# Minibinder design review: phosphoenolpyruvate--glycerone phosphotransferase

The target was phosphoenolpyruvate--glycerone phosphotransferase from the Terrabacteria group.

Target sequence: MVGIVIVSHSQKLAEGVKELAEMMANNVHIEAAGGLDEGLLGTSYERVKVAIEDVCGTDGAVVLMDMGSAVMTAELAVEECRDEAVRLVDCPIAEGAVLAALAAASGAGLDEVVRRAESSRHMEKIVRP

Starting binder sequence: HRNILDIFREFLESIRDTDDPEEREIYEKAEAVFNQNAGPYLRAEANGDDEEFLKVEWKLVQFYLSYALQLQALRAAQQ

Structure prediction before any mutation:
Amino acid sequence: MVGIVIVSHSQKLAEGVKELAEMMANNVHIEAAGGLDEGLLGTSYERVKVAIEDVCGTDGAVVLMDMGSAVMTAELAVEECRDEAVRLVDCPIAEGAVLAALAAASGAGLDEVVRRAESSRHMEKIVRP
Amino acid sequence: HRNILDIFREFLESIRDTDDPEEREIYEKAEAVFNQNAGPYLRAEANGDDEEFLKVEWKLVQFYLSYALQLQALRAAQQ
Repeated sequence: MVGIVIVSHSQKLAEGVKELAEMMANNVHIEAAGGLDEGLLGTSYERVKVAIEDVCGTDGAVVLMDMGSAVMTAELAVEECRDEAVRLVDCPIAEGAVLAALAAASGAGLDEVVRRAESSRHMEKIVRP
Repeated sequence: HRNILDIFREFLESIRDTDDPEEREIYEKAEAVFNQNAGPYLRAEANGDDEEFLKVEWKLVQFYLSYALQLQALRAAQQ
């Protein structure tokens, strides 16, 4: 099953996104890699690297990011892993994580999980019944 | 493998026989959304209409999350 890493400047944001995505499936391996030590805002290369290692199995992993230097830190961590089964996904972090979790739980492979998460770029949030 | 229709159906089944009027209201609203969108979901999948499939899937996801969280909040308030 494809794993999910959530990278953010905020530990609270990353954990909140993980919590929401877990509503789609409780059997998907999701790790939150946000903030610095002692609750400080920022992005820790070591936390991101450990999270990638923890979730990346035989089916690979996707890495979602909020903004700014979190993207650069995630790019570095993915590059240092030298594992082509780890993909950065450019999408709205909460919506993308929910769709990634759904796709992973549905048995989708890495490319399809990436595609499903990326589709959140174009999804409308205001829905009128 | 479980798609969004399976997830949504399991949710509906978990409260279908409820004796709680507030849970029944959630059930009836969620069932209406499911019934409106299950057909379109399956047709888009069968036709290979990927854009429509993703749109209907996203709609189902959003409503599922809304109703599941409403149920969770209701049960938490009753404890």

All structures and outcomes here were computed rather than measured, and real binding may differ.

## The binder's N-terminus and third helix

The first mutant was H1V/I7Y. Binder H1, in the N-terminal loop, lay against target S106 and G107, while I7, on helix 1, touched target M24. Predicted affinity was much lower than for the starting design. V1 kept only the S106 contact, and Y7 reached target M24 and L102 and hydrogen-bonded to the M24 backbone. Binder V61 lost its contact with M24, so the larger ring may have disturbed neighbouring packing.

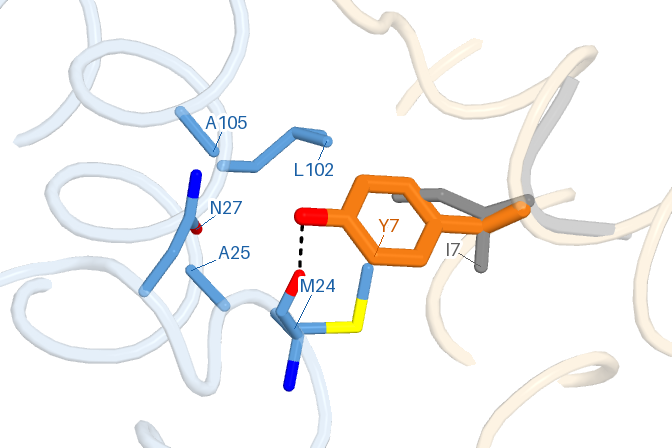
I7Y near target M24, L102 and A105, with the old side chain gray, the new one orange and target residues blue. Dashes in these pictures mark polar contacts in a single prediction; the discussion ignores those that don't recur across predictions.

L54K/E57R changed helix 3, where L54 grazed target R115, R116, S119 and M123, and E57 touched target L102 and formed a salt bridge with R116. The mutant ranked far worse. It could not be placed reliably on the target, plausibly because two new positive charges faced the target's arginines and the bridging acid was gone.

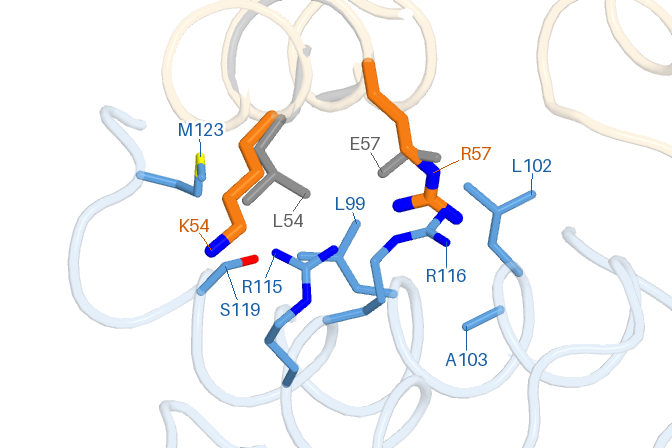
L54K/E57R laid onto the starting design's pose, near target L102, R115, R116 and S119.

H1R/L69V replaced the histidine beside target S106 and G107 and a helix 3 leucine resting on target M23. Computed binding was essentially unchanged, and the starting design remained the current lead. R1 and V69 kept their predecessors' contacts, suggesting some latitude in side chain at both positions.

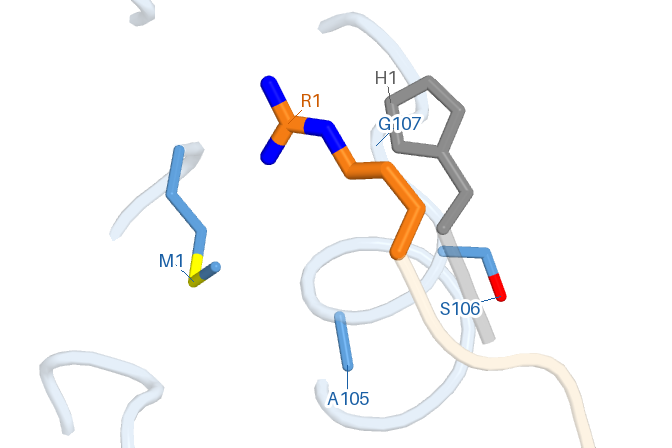
H1R beside target A105, S106 and G107.

In E57P/L65K, both on helix 3, the residues replaced were the glutamate paired with target R116 and a leucine covering target M23 and M24. The modelled interaction became much weaker, with no dependable binding geometry. Proline probably strained the helix as well as removing the salt bridge, and lysine would suit two methionines poorly. Either could have been responsible.

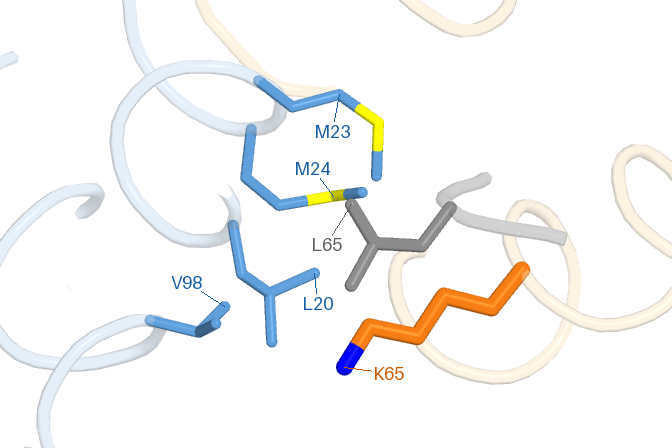
L65K among target L20, M23, M24 and V98.

D50G/Y64A trimmed two helix 3 side chains: D50, which made a salt bridge with target R115, and Y64, which leaned on target M24. This mutant was predicted to bind far worse, and its position on the target was uncertain. Giving up both a charge pair and aromatic packing was a likely cause, and glycine may also have loosened the helix.

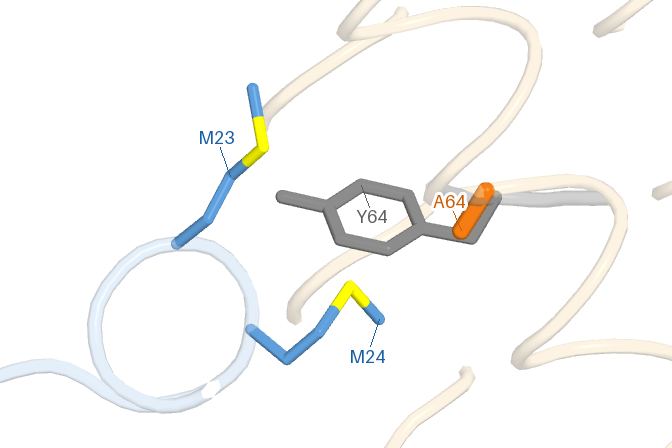
Y64A next to target M23 and M24.

## The interface edges and the target's arginines

Q70R/Q72R exchanged two helix 3 glutamines, neither in consistent contact with the target. Predicted affinity was higher, and this mutant became the current lead, with both substitutions carried forward. R72 now lay against target M23, while R70 still had no regular partner. Arginine's long side chain may have extended the packing around that methionine, although an indirect contribution from R70 could not be excluded.

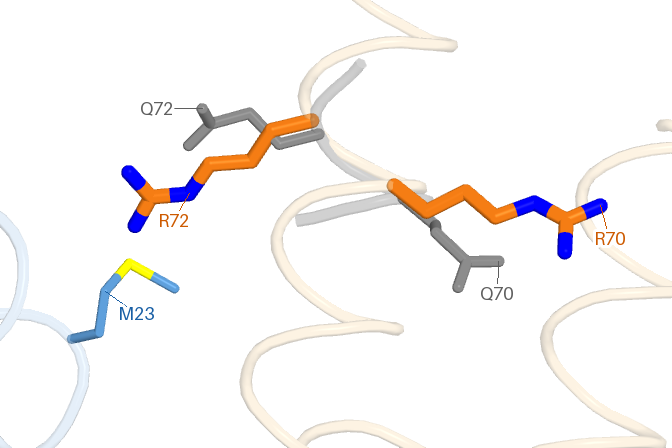
Q70R/Q72R shown with target M23.

On that background, H1N/L54A altered the histidine at target S106 and G107 and the leucine loosely touching target R115, R116, S119 and M123. It ranked worse than the current lead. N1 touched only S106, A54 merely brushed M123, and binder D50 lost its salt bridge with target R115. A small, uncharged residue at 54 may have given that part of the helix too little support.

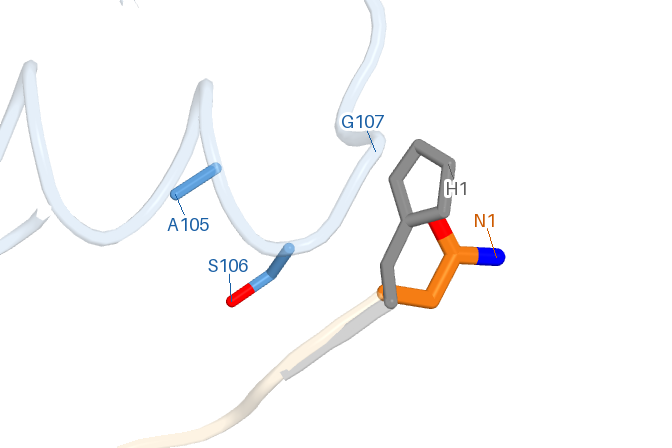
H1N alongside target A105, S106 and G107.

F53R/E57R put arginines on helix 3 in place of F53, which skimmed target R116, and E57, its salt-bridge partner. Computed binding went down sharply. R53 sat near target R115, and R57, though touching target L102 and R116, brought its positive charge close to the latter. Binder D50 lost its bridge to R115, and binder I7 came away from target M24. Charge repulsion was the likely cause, as with L54K/E57R.

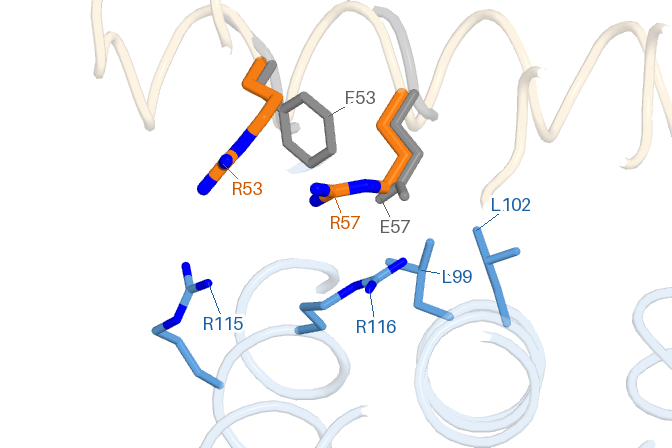
F53R/E57R near target L102, R115 and R116.

## The target's methionines

H1T/V61F paired a change at the histidine touching target S106 and G107 with one at V61, which met target M24 from the middle of helix 3. Predicted affinity was far lower, and no trustworthy arrangement of the complex emerged. Phenylalanine may have been too bulky for the valine's space, though its effect was not separated from the threonine's.

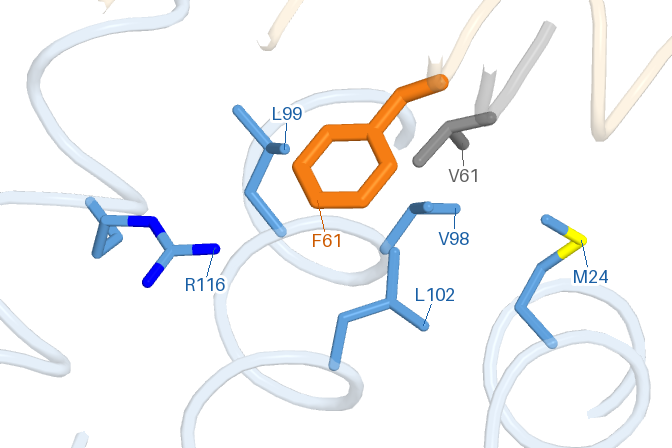
V61F among target M24, V98, L99 and L102.

Next came Y64W/R72F. In the current lead, binder Y64 only grazed target M23, whereas R72 rested against it. The mutant ranked much worse. W64 contacted target M23 and M24, binder I4 reached M24, and binder Q62 hydrogen-bonded to the backbone of target E124. However, F72 found no lasting contact, and binder L65 lost M23. Those losses may have outweighed the gains, but the contacts alone did not explain so large a drop.

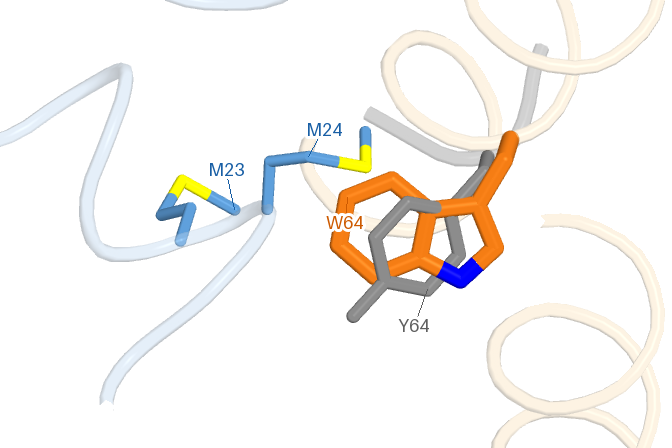
Y64W beside target M23 and M24.

W58Y/R72W replaced the helix 3 tryptophan lying across target E95, L99 and M123, along with the arginine on target M23. The modelled interaction weakened greatly. Y58 kept L99 and M123 but not E95, and W72 did not settle on the target, although binder L54 gained a contact with target R116. The smaller ring at 58 probably covered its site less fully, and the lost M23 contact may have added to the cost.

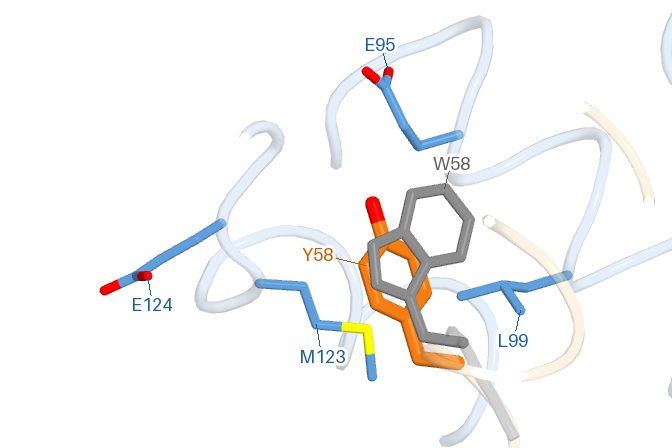
W58Y with target E95, L99, M123 and E124.

N3A/W58L changed the same tryptophan together with N3, a loop residue in light contact with target L102 and S106. Computed binding fell steeply. A3 touched the target much as asparagine had, while L58 held only target M123. A new backbone hydrogen bond between binder R2 and target A105 did not compensate. Both mutants at 58 pointed to a need for tryptophan's broad ring, though neither isolated it.

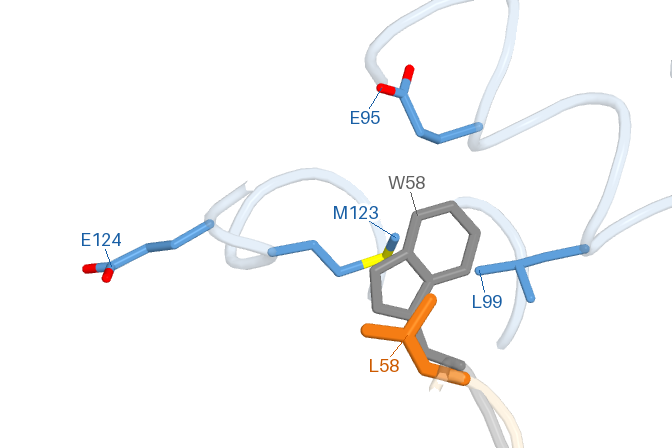
W58L near target E95, L99, M123 and E124.

R43A/R72E removed two binder arginines: R43 on helix 2, with no persistent target contact, and R72, which lay on target M23. The mutant was predicted to bind worse. Neither new residue engaged the target steadily, and a backbone hydrogen bond from binder R2 to target S106 disappeared. Like phenylalanine and tryptophan at 72, glutamate failed to keep the M23 contact, which may account for part of the decline.

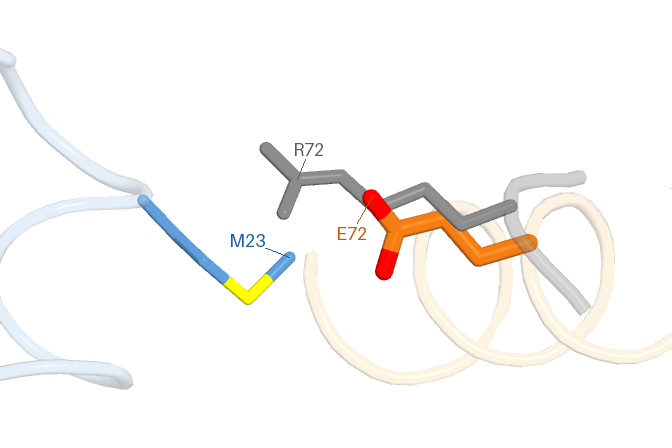
R72E shown with target M23.

## The surface around target R115 and S119

H1G/L54D replaced the histidine against target S106 and G107 and the leucine that skimmed target R115, R116, S119 and M123. Predicted affinity was much higher, so both substitutions were kept and the mutant became the current lead. D54 formed a salt bridge with R115 and touched S119, while binder D50 and F53 settled against target R115 and R116, respectively. G1 only brushed target A105 and S106, and binder R2 lost its hydrogen bond to S106. With the N-terminus losing contact, the aspartate's charge pairing seemed the likelier source of the gain, though it was not tested alone.

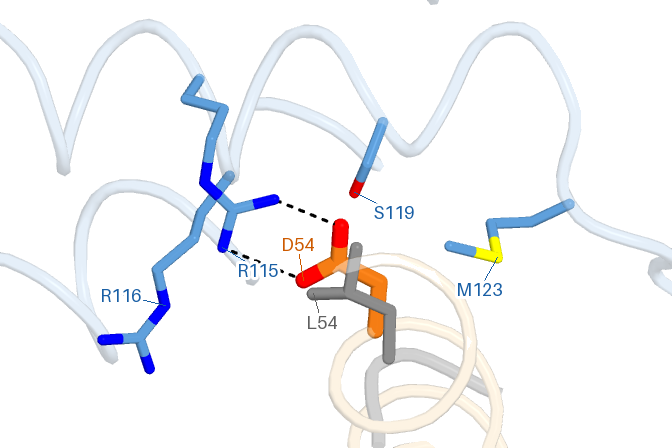
L54D among target R115, R116, S119 and M123.

D54R/K55G changed that aspartate, paired with target R115, and the adjacent lysine, which lightly touched target M123. It ranked far worse than the current lead. R54 did no more than graze M123, and binder D50 and F53 lost their packing against the target arginines. Farther along the helix, binder Y64 hydrogen-bonded to the backbone of target M23, L65 reached target V98, and R72 bridged to target E19. These gains apparently could not offset the reversed charge and any flexibility added by glycine.

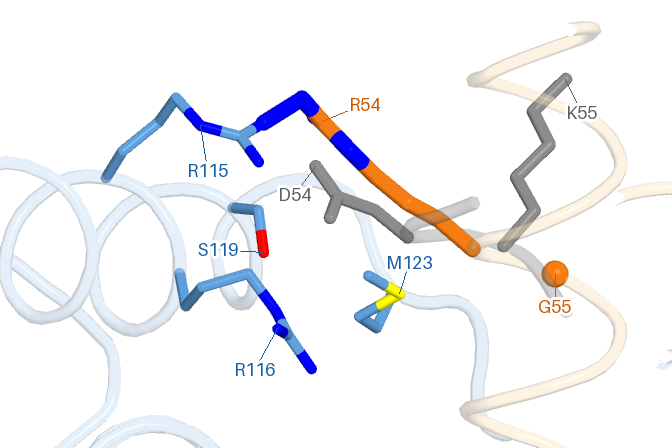
D54R/K55G near target R115, R116, S119 and M123.

D54E/R72E lengthened the acid contacting target R115 and S119 and replaced the arginine on target M23. The modelled interaction got much weaker. E54 made no salt bridge and only skimmed target S119 and M123, and E72 had no stable partner. Binder D50 lost both its packing and its bridge with R115, and F53 left target R116. R72E may have shared the cost, but these local losses suggested that length mattered at 54 as well as charge.

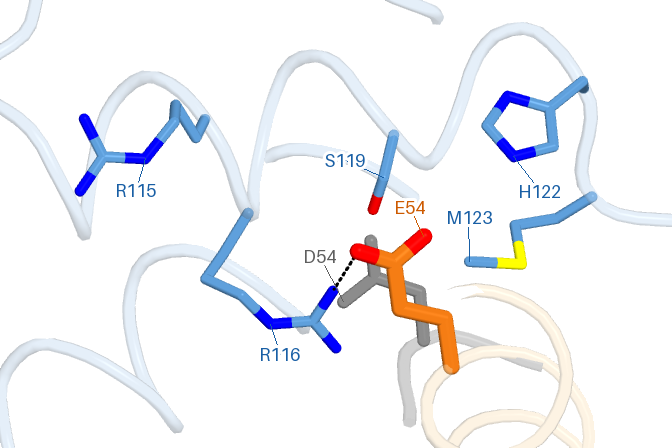
D54E beside target R115, R116, S119 and M123.

## The whole interface

The best design overall was H1G/L54D/Q70R/Q72R, which ranked far better than the start and had a confidently predicted interface.

Final binder sequence: GRNILDIFREFLESIRDTDDPEEREIYEKAEAVFNQNAGPYLRAEANGDDEEFDKVEWKLVQFYLSYALRLRALRAAQQ

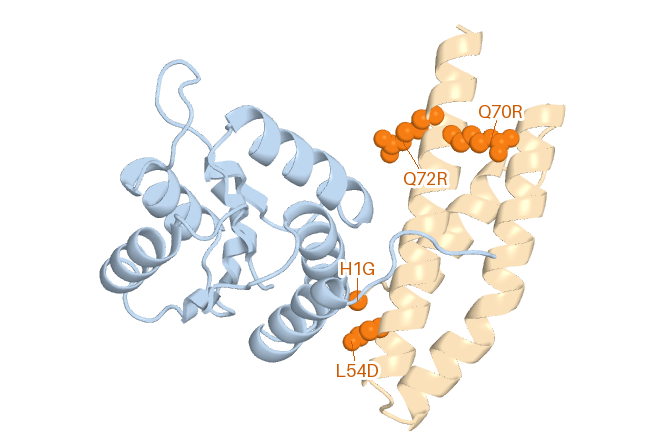
The final complex, with the target pale blue, the binder pale orange and side chains that differ from the start as orange spheres.

The predictions favored a binder whose third helix offered acids to the target's arginines and nonpolar side chains to its methionines. Binder D50 and D54 paired with target R115, and binder E57 with target R116, against which F53 also rested. At 54, only aspartate made the bridge among the residues tried. Binder W58 spanned target E95, L99 and M123 and hydrogen-bonded to the E124 backbone. Binder I7, V61, Y64, L65 and L69 covered target M23 and M24, with I4 on target L102, and arginine was the only residue tried at 72 that held M23.

Binder positions 1 and 69 appeared to allow some variation. The predictions disfavored positive charge at 53, 54 or 57, smaller residues at 58, bulkier ones at 7, 61 or 64, alanine at 64, lysine at 65, and proline or glycine in helix 3. Because every mutant carried two substitutions, these preferences for single positions remained inferences.